The target is acyl carrier protein, a small, acidic protein that carries growing acyl chains during fatty acid synthesis. The site is a glutamate-rich surface made of a helix with exposed hydrophobic side chains, the following loop and the start of the next helix.

Target sequence: MNNILESDVGKRVVAVISKKFNIKEEINGSANFINDFGADSIDVVELIMELEEEFGIEIPAEESEKILTADLAILYIQAHI

Starting antibody Fv: VH: DVQLQESGPSLVKPSQTLSLTCSVTGDVSRLRLFSWIRKFPGNRLEYMGYVNINGGHYYNPSLKSRISITRDTSKNQYYLDLNSVTTEDTATYYCANLHRGYWGQGTLVTVSA VL: DIVLTQSPATLSVTPGNSVSLSCRASQSIGHGVHWYQQKSHESPRLLIKYAFRLESGIPSRFRGRGRGTRFRLSINSVETEDFGMYFCQQRGTVPRTFGGGTKLEIK

In silico complex, binder last:
Amino acid sequence: MNNILESDVGKRVVAVISKKFNIKEEINGSANFINDFGADSIDVVELIMELEEEFGIEIPAEESEKILTADLAILYIQAHI
Amino acid sequence: DVQLQESGPSLVKPSQTLSLTCSVTGDVSRLRLFSWIRKFPGNRLEYMGYVNINGGHYYNPSLKSRISITRDTSKNQYYLDLNSVTTEDTATYYCANLHRGYWGQGTLVTVSA
Amino acid sequence: DIVLTQSPATLSVTPGNSVSLSCRASQSIGHGVHWYQQKSHESPRLLIKYAFRLESGIPSRFRGRGRGTRFRLSINSVETEDFGMYFCQQRGTVPRTFGGGTKLEIK
């Protein structure tokens, strides 16, 4: 059973998310940024900006609106790095 | 502070390859993606593409068969090659890190017989 | 490609008055608009990211708003240094595209 959170991309994504939301415990990859971490739409925009900078990629707004979990962020980044 | 500077020929003949260099100086530790943008006469801006420090790239489909964006991270230099130019490629060419909003000063390239 | 339509093409204003510049996208791009200022013989200067985020060092008289397809850049109490070209840029889809610009000039 593959855990994408343990990949190089996954670990870096988790680190960015944990820092943004001040999360000290392990992150469930399917946890929703809005529903489970209390993010508003501005928080999500800021998170996407930090991910773009961390990985040197551009995430179009159309795609970033769909990226509401760590799993989704990791899959997108892996496909576009 | 960070500075980007474009260099290369100011005049290129049709059918030749336009080759430009972006030299980046200053604190580059967080700069991971570099883009090329051009401004045509009449103020129309066109995004050409990017390269990241790992060698990943994106090219605007309007240019895809003619464009190459490459890098030499040991020199902090990023390169634009545009093949088979025509007079319609006359423009001011900019390199940029769009995440941080850093732009070079731009270099005018004229394509003329 | 997403087309950005900026209006008006030229906007004449007396310093001290306020203005609002329009950028309309051909399809929804969420908050995916950036605003740039470009003065003669200078490179573009990023003012606002993601429709509303004022960049560091940009005066608070600049304000962005909008989402979806309609975006505005406001300048309260225009100063002489504000005259120049203003472009919106979308990043809702690839490739990034730019509006045709609004020239802000002294009345």

Numbering is sequential along each chain. All structures and outcomes here come from a structural model and are plausible predictions, unverified by experiment. Each mutant is made from, and compared with, the reference, the best design so far.

## Mutant 1

What happens when heavy-chain Arg32 and light-chain Gly92 both change to Tyr?

Prediction: The mutant ranks lower, and the model cannot place it confidently. In the reference, Arg32 in CDR-H1 forms a salt bridge with target Glu54, while Gly92 in CDR-L3 makes backbone hydrogen bonds with target Ala61 and Glu62. Either mutation could be responsible.

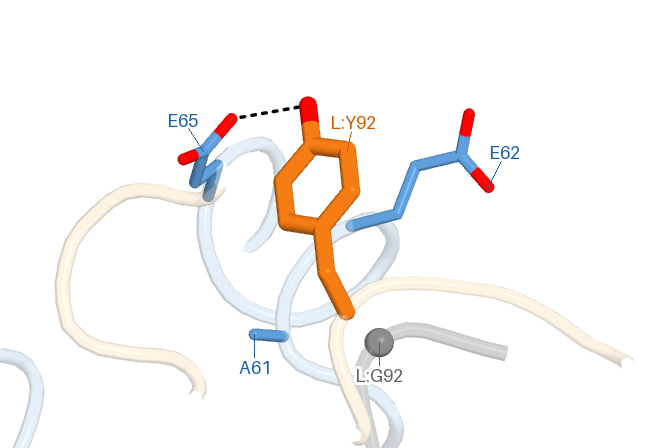
Light-chain Gly92 to Tyr near target Ala61, Glu62 and Glu65, with the old side chain gray, the new one orange and the target blue. Each close-up shows one of several predicted models, with close polar atoms joined by dashes; the text follows the consensus of the predictions, so the two can differ.

## Mutant 2

How does light-chain Gly32 to Arg fare alongside light-chain Arg53 to Lys?

Prediction: Predicted affinity is lower. Gly32 in CDR-L1 only grazes target Ala61, whereas Arg packs against it, forms a salt bridge with Glu52 and hydrogen-bonds to Ser64 and the Ile59 backbone. In CDR-L2, Lys53 keeps the salt bridge to target Glu46 but loses the packing there. That loss may matter, but the contacts do not clearly explain the result.

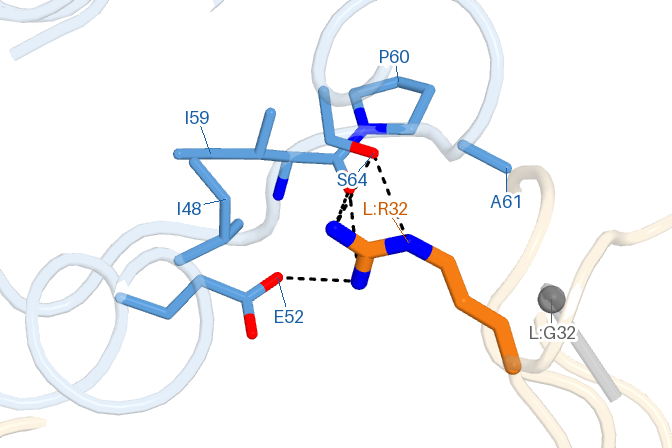
Light-chain Gly32 to Arg near target Glu52, Ile59, Ala61 and Ser64.

## Mutant 3

What follows from heavy-chain Arg30 to Asn with light-chain Gly92 to Lys?

Prediction: The mutant ranks far lower, with no reliable pose. Arg30 in CDR-H1 only brushes target Glu53, and Gly92 binds through its backbone. Lys might seem suited to the nearby glutamates, but its effect cannot be separated from the loss of Arg30.

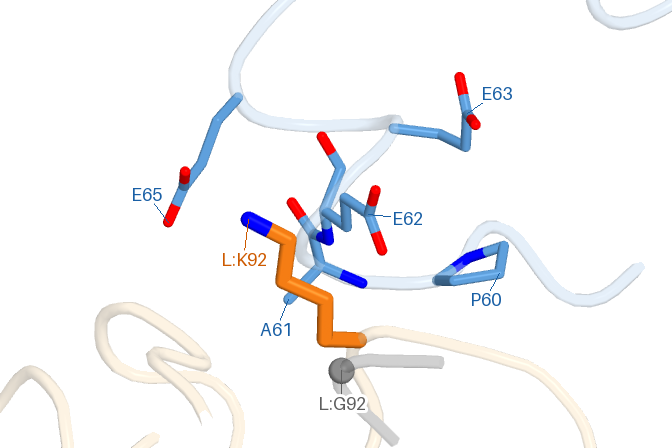
Light-chain Gly92 to Lys, laid onto the reference pose, near target Ala61, Glu62 and Glu65.

## Mutant 4

What does light-chain Arg53 to Met do?

Prediction: This mutant is predicted to bind more tightly and becomes the reference. Arg packs against target Glu46 and pairs with its charge. Met gives up the salt bridge but packs across Val45, Glu46 and Met49, and heavy-chain His99 gains a hydrogen bond to the target Ile57 backbone. Covering this hydrophobic patch appears to be worth more than an exposed ion pair.

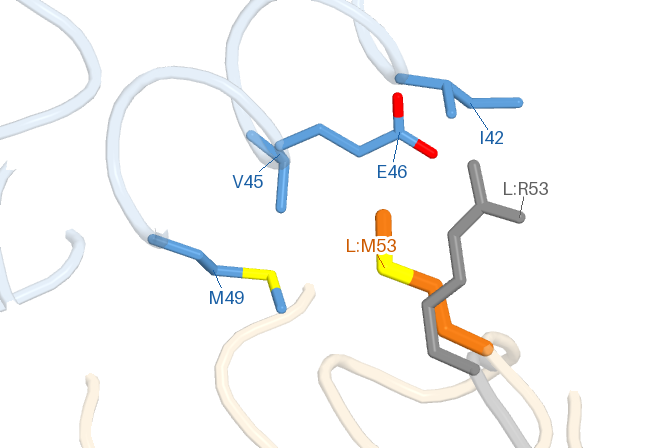
Light-chain Arg53 to Met near target Val45, Glu46 and Met49.

## Mutant 5

What is the effect of heavy-chain Arg100 to Tyr?

Prediction: Predicted affinity is much lower. At this CDR-H3 position, Tyr still packs against target Glu53 but cannot keep the salt bridge. Neighboring His99 also rearranges, losing its contacts with target Glu52 and Ile57 while gaining a hydrogen bond to the Met49 backbone. Here the positive charge seems important.

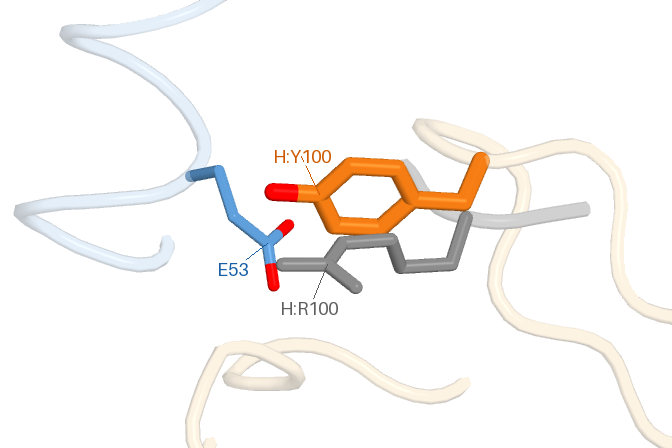
Heavy-chain Arg100 to Tyr beside target Glu53.

## Mutant 6

How does light-chain Gly92 to Tyr fare alone?

Prediction: It ranks higher and becomes the reference, joining Met53. Tyr keeps the backbone hydrogen bonds with target Ala61 and Glu62 and adds packing against those residues, which Gly lacks the side chain to provide. This suggests that heavy-chain Tyr32 was the liability in mutant 1, although that mutant also lacked Met53.

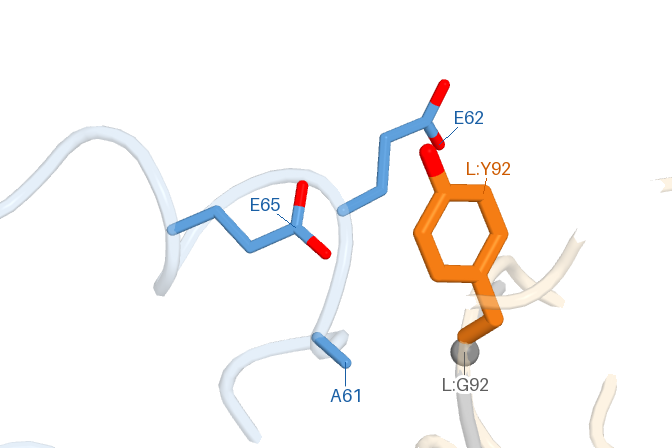
Light-chain Gly92 to Tyr near target Ala61, Glu62 and Glu65.

## Mutant 7

What about light-chain Tyr92 to Asp?

Prediction: By the model, the mutant is far less likely to bind. The packing and backbone hydrogen bonds with target Ala61 and Glu62 disappear. Asp instead puts a negative charge near Glu62 and Glu65, which probably repel it.

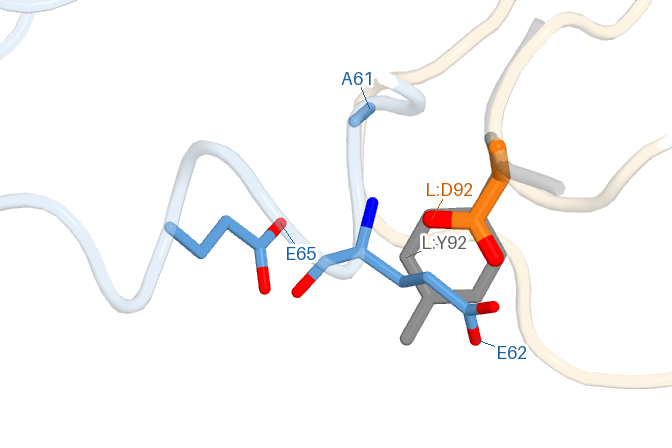
Light-chain Tyr92 to Asp near target Ala61, Glu62 and Glu65.

## Mutant 8

What comes of pairing heavy-chain Leu33 to Lys with light-chain Tyr50 to Met?

Prediction: The pair is predicted to bind much more weakly. In CDR-H1, Lys33 keeps Leu's packing against target Gly56 and Ile57 and adds a salt bridge to Glu58. In CDR-L2, Met50 covers target Val45 and Met49, as Tyr does. However, heavy-chain His99 loses its hydrogen bond to Ile57, and Arg100 its packing against Glu53. Either mutation might disturb CDR-H3.

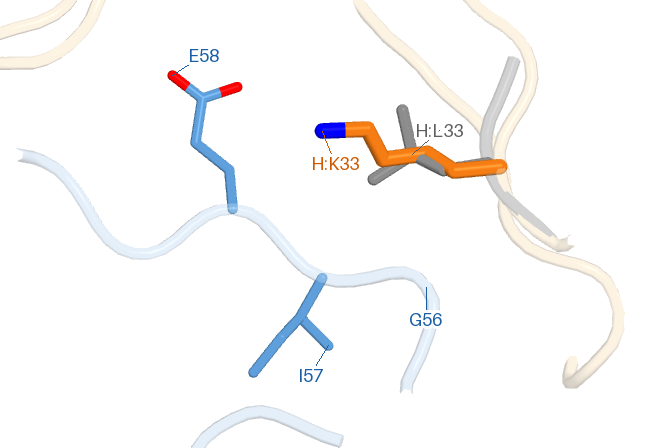
Heavy-chain Leu33 to Lys near target Gly56, Ile57 and Glu58.

## Mutant 9

What happens with heavy-chain Leu98 to Phe?

Prediction: Predicted affinity is about the same, and Leu stays. Both side chains at this CDR-H3 position make only glancing contact with target Glu58, so the ring apparently has little to add.

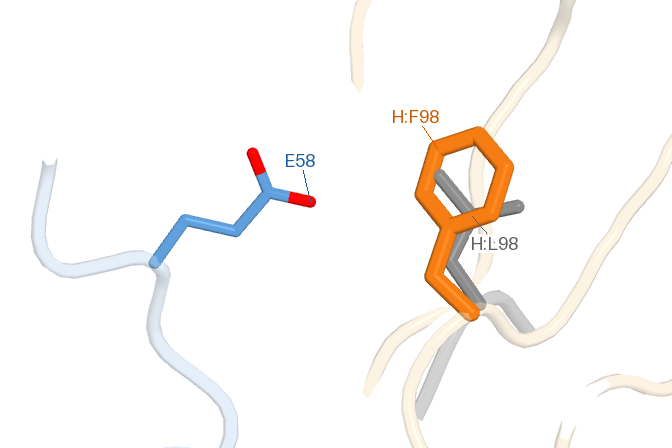
Heavy-chain Leu98 to Phe near target Glu58.

## Mutant 10

How does the interface respond to heavy-chain Leu33 to Trp?

Prediction: The mutant ranks far lower. Trp extends Leu's packing on target Gly56 and Ile57 to Glu58, but its heavy-chain neighbors suffer. Arg32 loses its salt bridge to target Glu54, His99 its hydrogen bond to Ile57, and Arg100 its packing against Glu53. The bulky ring probably keeps them from seating closely.

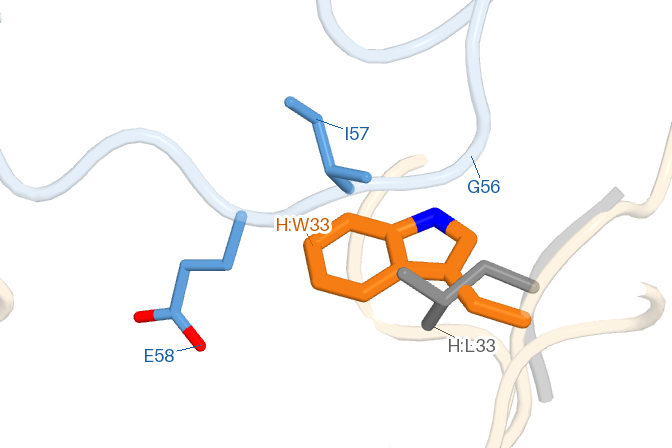
Heavy-chain Leu33 to Trp near target Gly56, Ile57 and Glu58.

## Mutant 11

What does light-chain Tyr92 to Leu do?

Prediction: Binding is predicted to be much weaker. Leu keeps the packing and backbone hydrogen bond with target Ala61 but loses both with Glu62. Hydrophobicity alone seems insufficient, and a flat ring may lie along the glutamate better than a branched side chain.

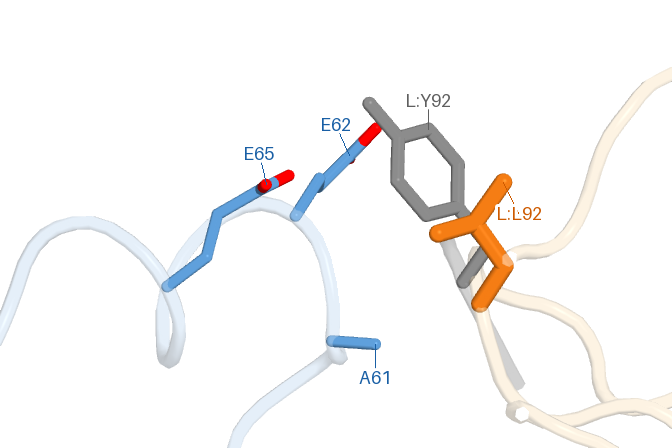
Light-chain Tyr92 to Leu near target Ala61, Glu62 and Glu65.

## Mutant 12

What if heavy-chain Leu33 to Trp is combined with light-chain Tyr92 to Lys?

Prediction: The model finds this mutant far less likely to bind and settles on no trustworthy pose. It replaces both the Leu packed against target Gly56 and Ile57 and the ring against Ala61 and Glu62. Trp33 is already costly alone, so the contribution of Lys92 remains unclear.

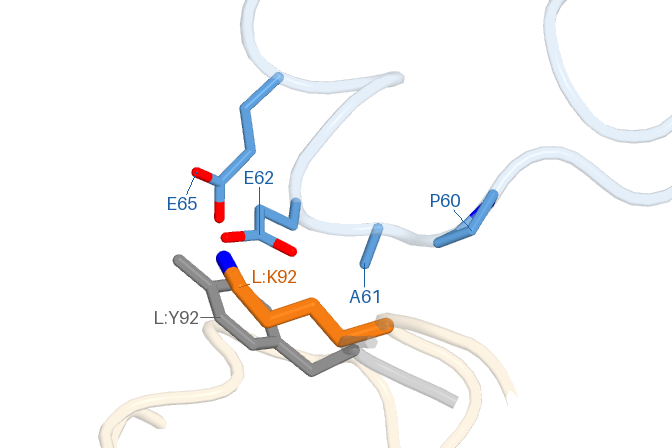
Light-chain Tyr92 to Lys, laid onto the reference pose, near target Ala61, Glu62 and Glu65.

## Mutant 13

What follows from light-chain Arg96 to Tyr?

Prediction: Predicted affinity is lower. Arg96 in CDR-L3 forms a salt bridge with target Glu58, whereas Tyr merely skims Pro60. The pose shifts, and despite some new contacts in CDR-H1, heavy-chain Arg32 loses its salt bridge and hydrogen bond to target Glu54. The Glu58 pairing may help hold the antibody in position.

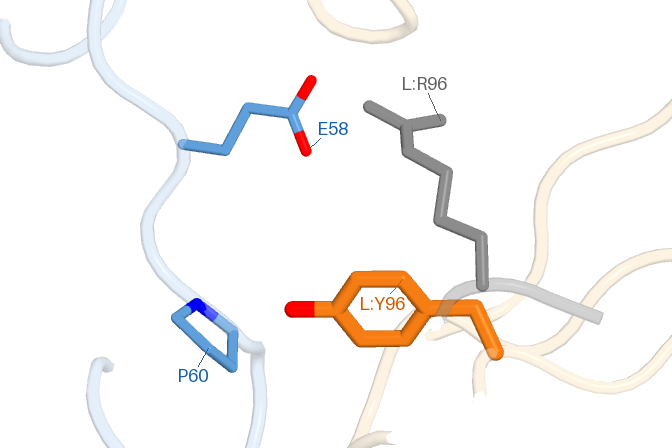
Light-chain Arg96 to Tyr near target Glu58 and Pro60.

## Mutant 14

How does heavy-chain Arg32 to Lys fare with heavy-chain Gly56 to Asn?

Prediction: The mutant is predicted to bind more tightly and becomes the reference, carrying both mutations forward. Lys32 loses the salt bridge to target Glu54 but keeps the packing and backbone hydrogen bond there, and still sits near the like-charged Arg12. In CDR-H2, Gly56 has no stable contact, while Asn hydrogen-bonds to the backbone of target His80 and Ile81. Target Glu58 also gains packing from heavy-chain Leu33, a hydrogen bond from heavy-chain His99 and a salt bridge from light-chain Arg91. The gain cannot be assigned to either mutation alone.

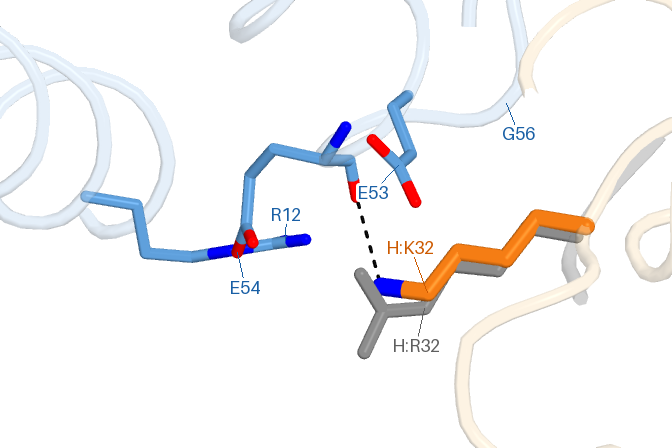
Heavy-chain Arg32 to Lys near target Arg12, Glu53, Glu54 and Gly56.

## Mutant 15

What is the effect of heavy-chain Asn54 to Tyr?

Prediction: The mutant ranks about level with the reference, so Asn stays. Asn54 in CDR-H2 scarcely reaches target Ile81, while Tyr packs against Phe55 and Ile81 and hydrogen-bonds to the Phe55 backbone. Heavy-chain Asn56 loses its hydrogen bond to Ile81, which may offset the gain.

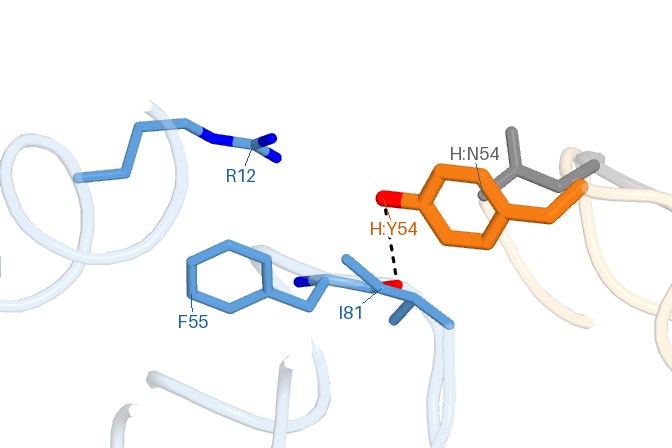
Heavy-chain Asn54 to Tyr near target Arg12, Phe55 and Ile81.

## What the target favors

The best design is mutant 14, which ranks far above the start and has a confidently modelled interface. It carries light-chain Met53 and Tyr92 and heavy-chain Lys32 and Asn56.

Final sequence: VH: DVQLQESGPSLVKPSQTLSLTCSVTGDVSRLKLFSWIRKFPGNRLEYMGYVNINGNHYYNPSLKSRISITRDTSKNQYYLDLNSVTTEDTATYYCANLHRGYWGQGTLVTVSA VL: DIVLTQSPATLSVTPGNSVSLSCRASQSIGHGVHWYQQKSHESPRLLIKYAFMLESGIPSRFRGRGRGTRFRLSINSVETEDFGMYFCQQRYTVPRTFGGGTKLEIK

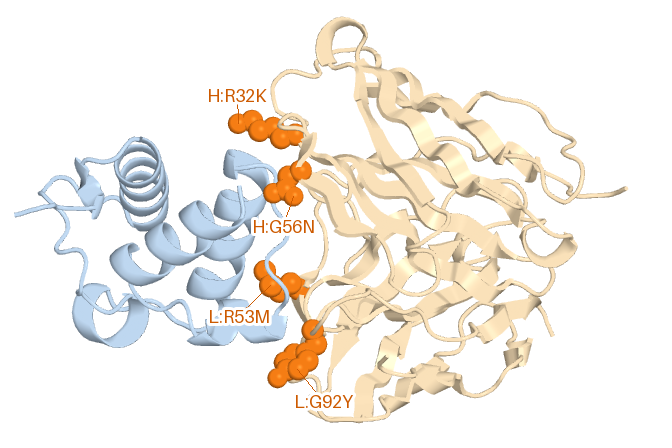
The final complex, with the target pale blue, the binder pale orange and side chains that differ from the start as orange spheres.

The predictions favor hydrophobic cover over target Val45 and Met49, supplied by light-chain Tyr50 and Met53. They favor positive partners for the central glutamates: heavy-chain Arg100 for Glu53, light-chain Arg96 for Glu58, and light-chain Arg91, never varied here, for Glu52 and Glu58. At light-chain position 92, Tyr does best, packing against target Ala61 and Glu62 while preserving the backbone hydrogen bonds. Along the target loop, the model prefers Leu at heavy-chain position 33, with the heavy-chain Lys32 and Asn56 pair reaching backbone atoms on either side.

The predictions argue against Asp or Leu at light-chain position 92, Trp at heavy-chain position 33, and Tyr in place of heavy-chain Arg100 or light-chain Arg96. Despite the acidic surface, an added salt bridge is no guarantee of higher predicted affinity, especially when neighboring contacts are lost.